Q: What chemical problem does this site pose?

A: The target, a DNA-binding response regulator of the OmpR family from Catenuloplanes, offers exposed hydrophobic side chains bordered by charged, mostly acidic ones. A binder must cover the greasy patch without stranding those charges away from water. All structures and binding outcomes here are predictions, with no measurements behind them.

Q: The target sequence is: MRQTTMPYLTSAFIVPATLPEPAPADPSDAPCVLVADDDEDVRALIEFTLEAAGYRVLTTGDGLSALSLAVQHRPQLILLDVVMPGMNGLDICYELRAKPRTTDIPVLMLSGRDAADDIDLGMTLGANYYMTKPFRPQELVNRVQRLLSMP

The starting minibinder is: MDERFERLFRERPESFAALAEFFDSEDFEEEIERVLESLSRELGRSSERLLDKARQAFRYYSAEKEDMSAEERRRFAEDILWLFALLLLRRQRQ

What happens with Leu19Phe/Ile80Arg/Leu83Glu/Leu87Met in the binder?

A: Position 19 is in helix 2 and the others in helix 5. The start has no reliable placement, so their contacts are unknown. The variant is predicted to bind worse and is equally unsettled. Putting charges in place of hydrophobic residues may hurt, but no contacts confirm it. The start remains the running best.

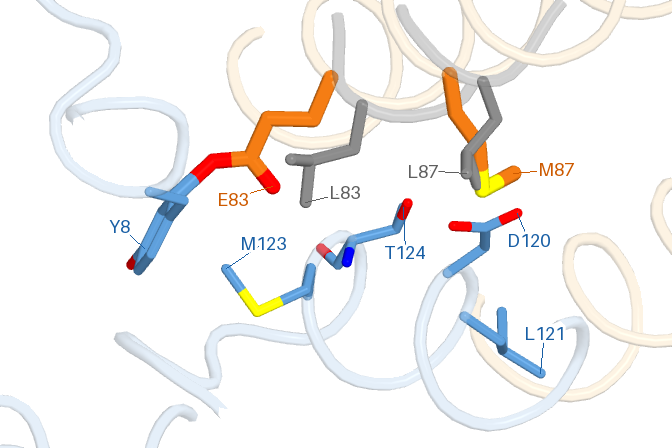
Leu83Glu and Leu87Met near target Tyr8, Asp120 and Leu121, with the old binder overlaid on the new pose; old side chains are gray, new ones orange and target residues blue. Only one of the repeated predictions is pictured each time, with dashes for its possible hydrogen bonds; a bond that most other predictions lack is treated as absent in the text.

Q: What about Trp82Leu/Arg91Glu?

A: These lie in helix 5 and the loop after it, again without known contacts. Predicted affinity rises, a defined pose emerges, and this becomes the running best. Neither new residue consistently touches the target, so the contacts leave the gain unexplained.

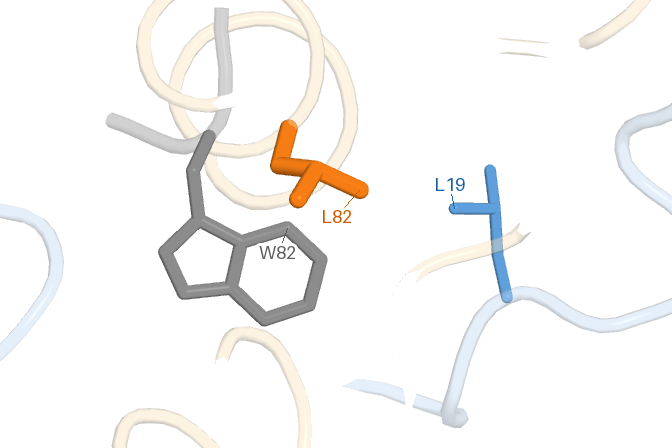
Trp82Leu near target Leu19, with the old binder overlaid on the new pose.

Q: What does Ser38Ile do?

A: Ser38, in helix 3, has no lasting target contact. The change is predicted to be tolerated, without gain, and is not kept. Isoleucine also finds no partner. The pose shifts, bringing binder Phe76 against target Pro137 while binder Tyr61 leaves target Leu45 and Phe135, perhaps an even trade.

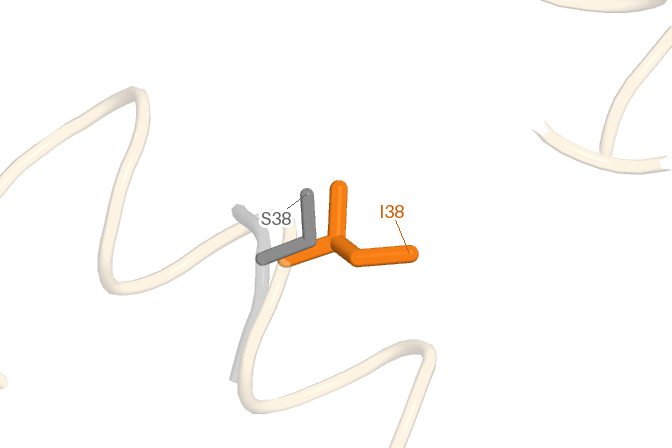
Ser38Ile, with the old binder overlaid on the new pose and no target residue close enough to draw.

Q: And Arg75Pro/Phe76Gln/Phe84Met/Leu87Arg, in helix 5?

A: Arg75 and Phe76 lie by target Arg136, the former pairing like charges. Phe84 touches target Phe48, and Leu87 covers target Phe48, Glu51 and Ala52. Predicted affinity is about level, so the running best stands. Pro75 and Gln76 rest against Arg136, Met84 keeps Phe48, and Arg87 forms a salt bridge with Glu51. Relieved repulsion may offset losses elsewhere, including binder Leu83's contact with Phe48.

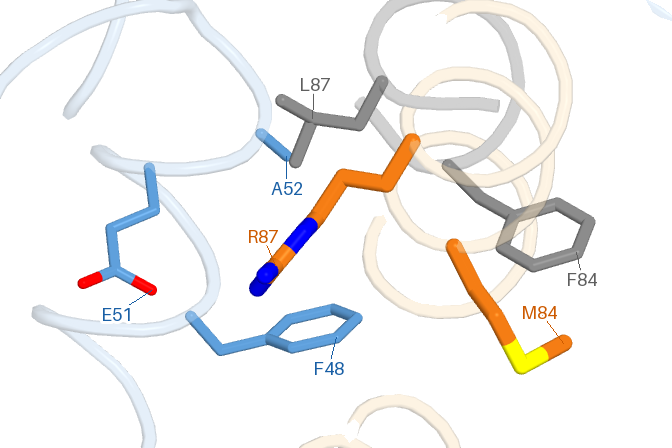
Leu87Arg and Phe84Met with target Phe48, Glu51 and Ala52.

Q: How does Lys53Tyr/Ile80Pro fare?

A: Lys53, in helix 4, lies against target Phe48 and forms a salt bridge with target Glu47. Ile80 grazes target Leu45 and Phe48. The modelled interaction gets much weaker, and the variant is dropped. No reliable pose remains. Tyrosine cannot supply the charge, and proline may distort helix 5; either could be responsible.

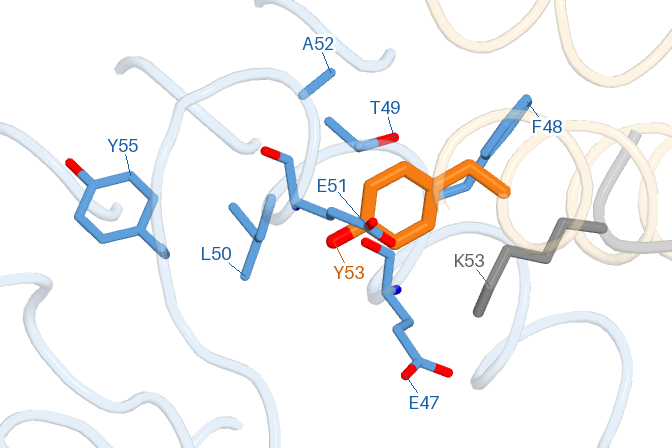
Lys53Tyr, overlaid on the earlier pose, with target Glu47, Phe48 and Glu51.

Q: What of Phe76Pro/Arg90Lys?

A: Both are in helix 5. Phe76 leans on target Arg136, while Arg90 touches target Pro22 and hydrogen-bonds to the backbone of target Glu51 and Ala52. The pair is predicted to be severely damaging and is discarded. The placement becomes uncertain. Proline removes an aromatic surface and a backbone hydrogen-bond donor, and lysine may not reproduce arginine's broad bonding geometry.

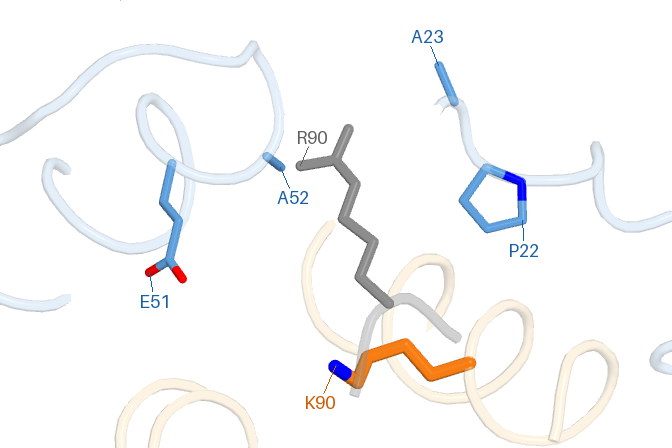
Arg90Lys, overlaid on the earlier pose, with target Pro22, Glu51 and Ala52.

Q: What follows from Phe5Leu/Ser15Ala/Val35Phe/Phe76Tyr?

A: Phe5, in helix 1, nestles against target Ala52, Ala53 and Val141. Loop residue Ser15 brushes target Ala12, Val35 in helix 3 has no regular partner, and Phe76 meets target Arg136. Predicted affinity falls, so none is kept. In a shifted pose, Ala15 grazes target Tyr8 and Leu9, Phe35 reaches Leu9, and Tyr76 touches target Phe135 and Arg136. Leu5 loses contact, which plausibly outweighs those additions.

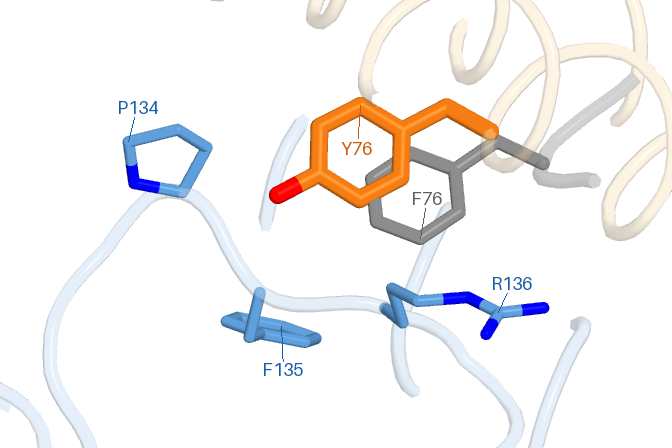
Phe76Tyr with target Pro134, Phe135 and Arg136.

Q: And Arg90Phe alone?

A: This replaces the arginine that touches target Pro22 and bonds to the target backbone at Glu51 and Ala52. The variant is predicted to bind worse and is set aside. Phenylalanine keeps Pro22 but cannot donate those hydrogen bonds. As the pose moves, binder Ala54 and Phe84 leave target Phe48, suggesting that arginine helps position the binder.

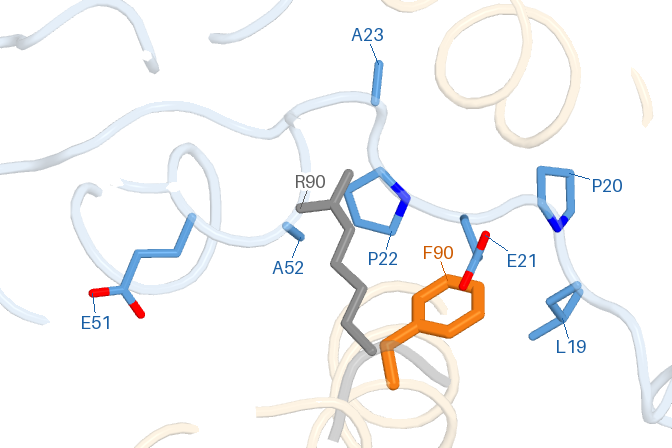
Arg90Phe with target Pro22, Glu51 and Ala52.

Q: What does Arg4Leu/Leu8Val/Ile80Lys/Leu83Met give?

A: In helix 1, Arg4 bonds to the backbone of target Glu21 and touches target Ala23, while Leu8 meets target Pro20. Ile80 skims target Leu45 and Phe48, and Leu83 sits against target Phe48, Thr49 and Pro137. Predicted affinity is far lower, leaving the running best in place. There is no dependable pose. Lysine may be costly beside the hydrophobic patch, though the helix 1 changes could matter too.

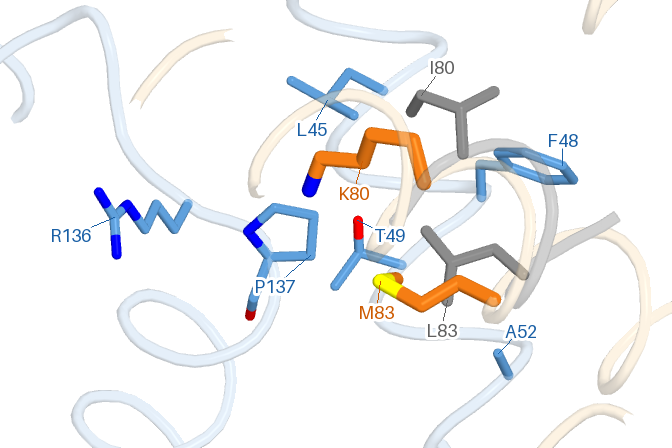
Leu83Met and Ile80Lys, overlaid on the earlier pose, with target Leu45, Phe48, Thr49 and Pro137.

Q: How about Leu39Gln?

A: Leu39, in helix 3, makes no sustained target contact. The modelled interaction gets weaker, so leucine stays. Glutamine just reaches target Phe13, while the shifted pose loses binder Tyr61's contacts and binder Arg49's salt bridge with target Glu51. Leucine may support the binder's own fold, but the contacts do not settle this.

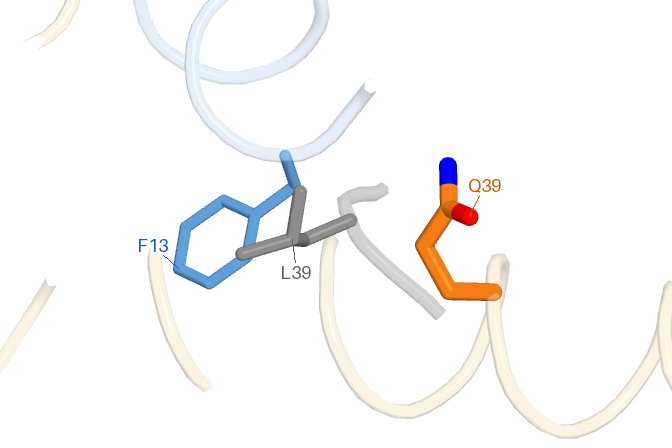
Leu39Gln with target Phe13, the old binder overlaid on the new pose.

Q: And Arg7Lys/Phe22Leu/Lys53Gly/Asp79Thr?

A: Arg7 brushes target Pro20, and Phe22 in helix 2 has no steady partner. Lys53 engages target Glu47 and Phe48, and Asp79 in helix 5 touches target Pro137. Predicted affinity falls sharply, and nothing carries forward. No pose can be trusted. Glycine removes a salt bridge and tends to loosen helices, a possible but unisolated cause.

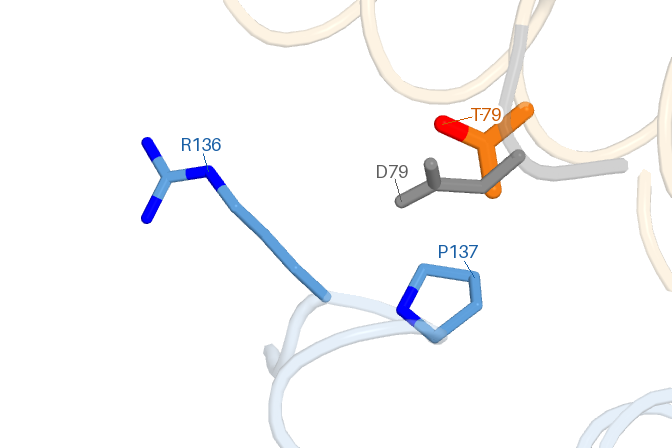
Asp79Thr with target Arg136 and Pro137.

Q: What does Ala63Arg do?

A: Ala63, in helix 4, has no consistent target contact. The modelled interaction gets much stronger, making this the running best. Arginine forms salt bridges with target Asp39 and Asp41, probably because its long, positive side chain reaches acids that alanine cannot. The pose also adjusts: binder Phe76 gains target Phe135 and Pro137, and binder Asp79 bonds to the backbone of target Gln138, although binder Tyr61 loses its contacts.

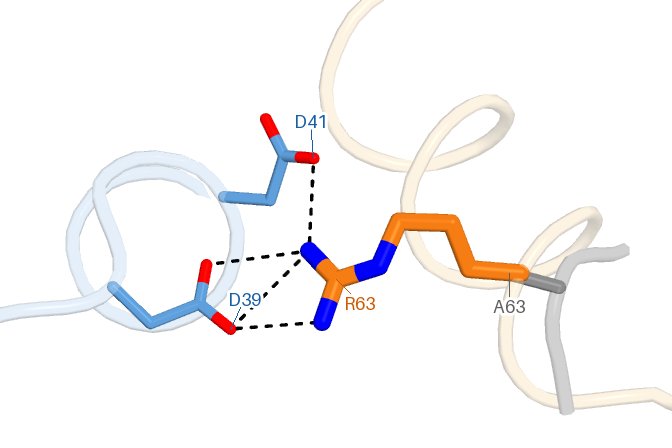
Ala63Arg with target Asp39 and Asp41.

Q: What happens with Leu19Phe/Ala57Leu/Tyr60Met/Phe76Pro?

A: Leu19 touches target Leu9 and Phe13. In helix 4, Ala57 meets target Phe48, and Tyr60 spans target Asp41, Val42, Leu45 and Pro134. Phe76 covers target Leu45 and Phe135 through Pro137. The variant is predicted to bind far worse and is rejected. Its placement is unresolved. Removing broad aromatic contacts could explain this, as could crowding Phe48 with leucine.

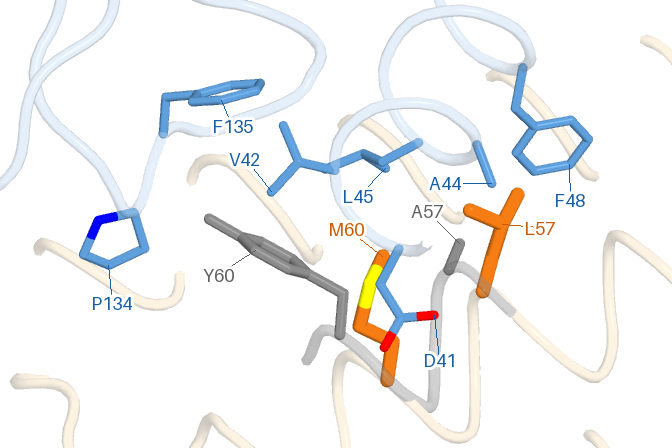
Tyr60Met and Ala57Leu, overlaid on the earlier pose, with target Asp41, Leu45, Phe48 and Pro134.

Q: How does Asp2Arg/Ala20Glu/Lys53Arg/Leu83Val compare?

A: Asp2 in helix 1 and Ala20 in helix 2 lack regular partners. Lys53 engages target Glu47 and Phe48, and Leu83 touches target Phe48, Thr49 and Pro137. The set is predicted to be advantageous and becomes the running best. Arg2 grazes target Pro16 and Ala17, while Glu20 stays free. Arg53 keeps Phe48 and pairs with target Glu51, which binder Arg49 gives up. Val83 trades Pro137 for target Ala52, and binder Leu82 reaches target Phe13. The smaller valine may allow closer seating, but no single change can take the credit.

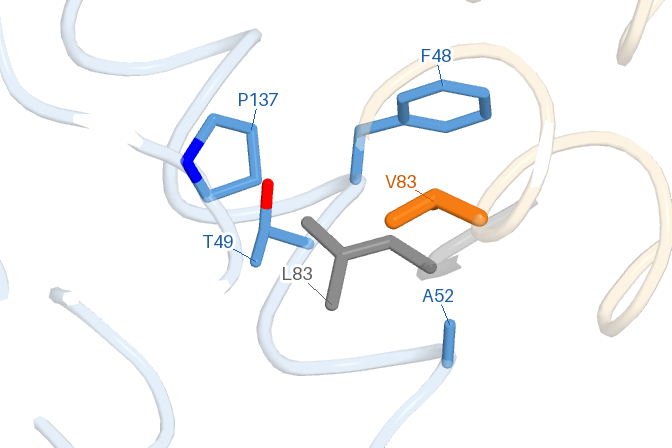
Leu83Val with target Phe48, Thr49, Ala52 and Pro137.

Q: And Ser38Glu/Glu78Arg?

A: Neither Ser38 nor Glu78, in helix 5, steadily touches the target. Predicted affinity is lower, so the running best holds. Glu38 meets target Thr10 and Arg78 finds no partner. The pose shift pulls binder Ala54 and Phe84 off target Phe48, which may account for the loss.

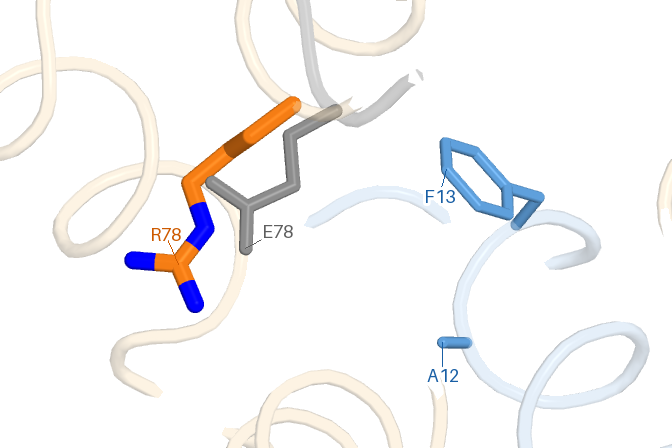
Glu78Arg with target Ala12 and Phe13.

Q: Which design is best overall?

A: The one carrying Asp2Arg/Ala20Glu/Lys53Arg/Ala63Arg/Trp82Leu/Leu83Val/Arg91Glu, predicted to bind far better than the start, with a confidently modelled interface: MRERFERLFRERPESFAALEEFFDSEDFEEEIERVLESLSRELGRSSERLLDRARQAFRYYSREKEDMSAEERRRFAEDILLVFALLLLREQRQ

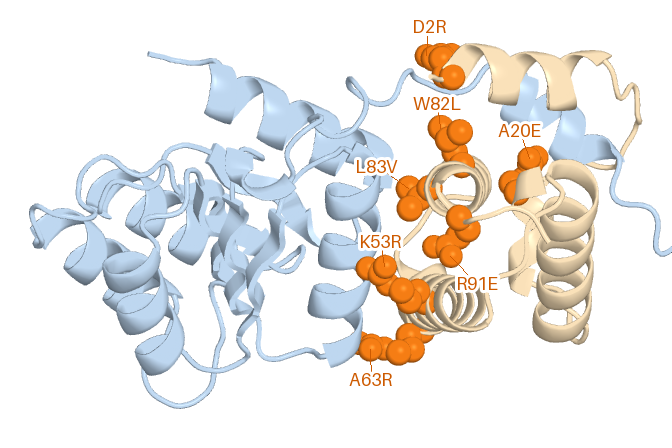
The final complex, with the target pale blue, the binder pale orange and side chains differing from the start as orange spheres.

Q: What does this target want from a binder?

A: The predictions favor helices 4 and 5 surrounding target Phe48 with small or hydrophobic side chains: binder Ala54, Ala57, Val83, Phe84 and Leu87. Binder Tyr60 covers target Val42, Leu45 and Pro134, and binder Phe76 lies on target Phe135 and Arg136, although glutamine there is tolerated in one combination.

Around that center they favor matched polar groups. Binder Arg63, pairing with target Asp39 and Asp41, has the clearest support. Binder Arg53 pairs with target Glu51, binder Asp79 with target Arg136, and binder Arg90 bonds to the target backbone.

They disfavor losing arginine at binder position 90 or leucine at 39, and shifts that uncover Phe48. Proline at 76 or 80, charge at 80 and loss of the positive charge at 53 also look risky, though each is seen only alongside other changes.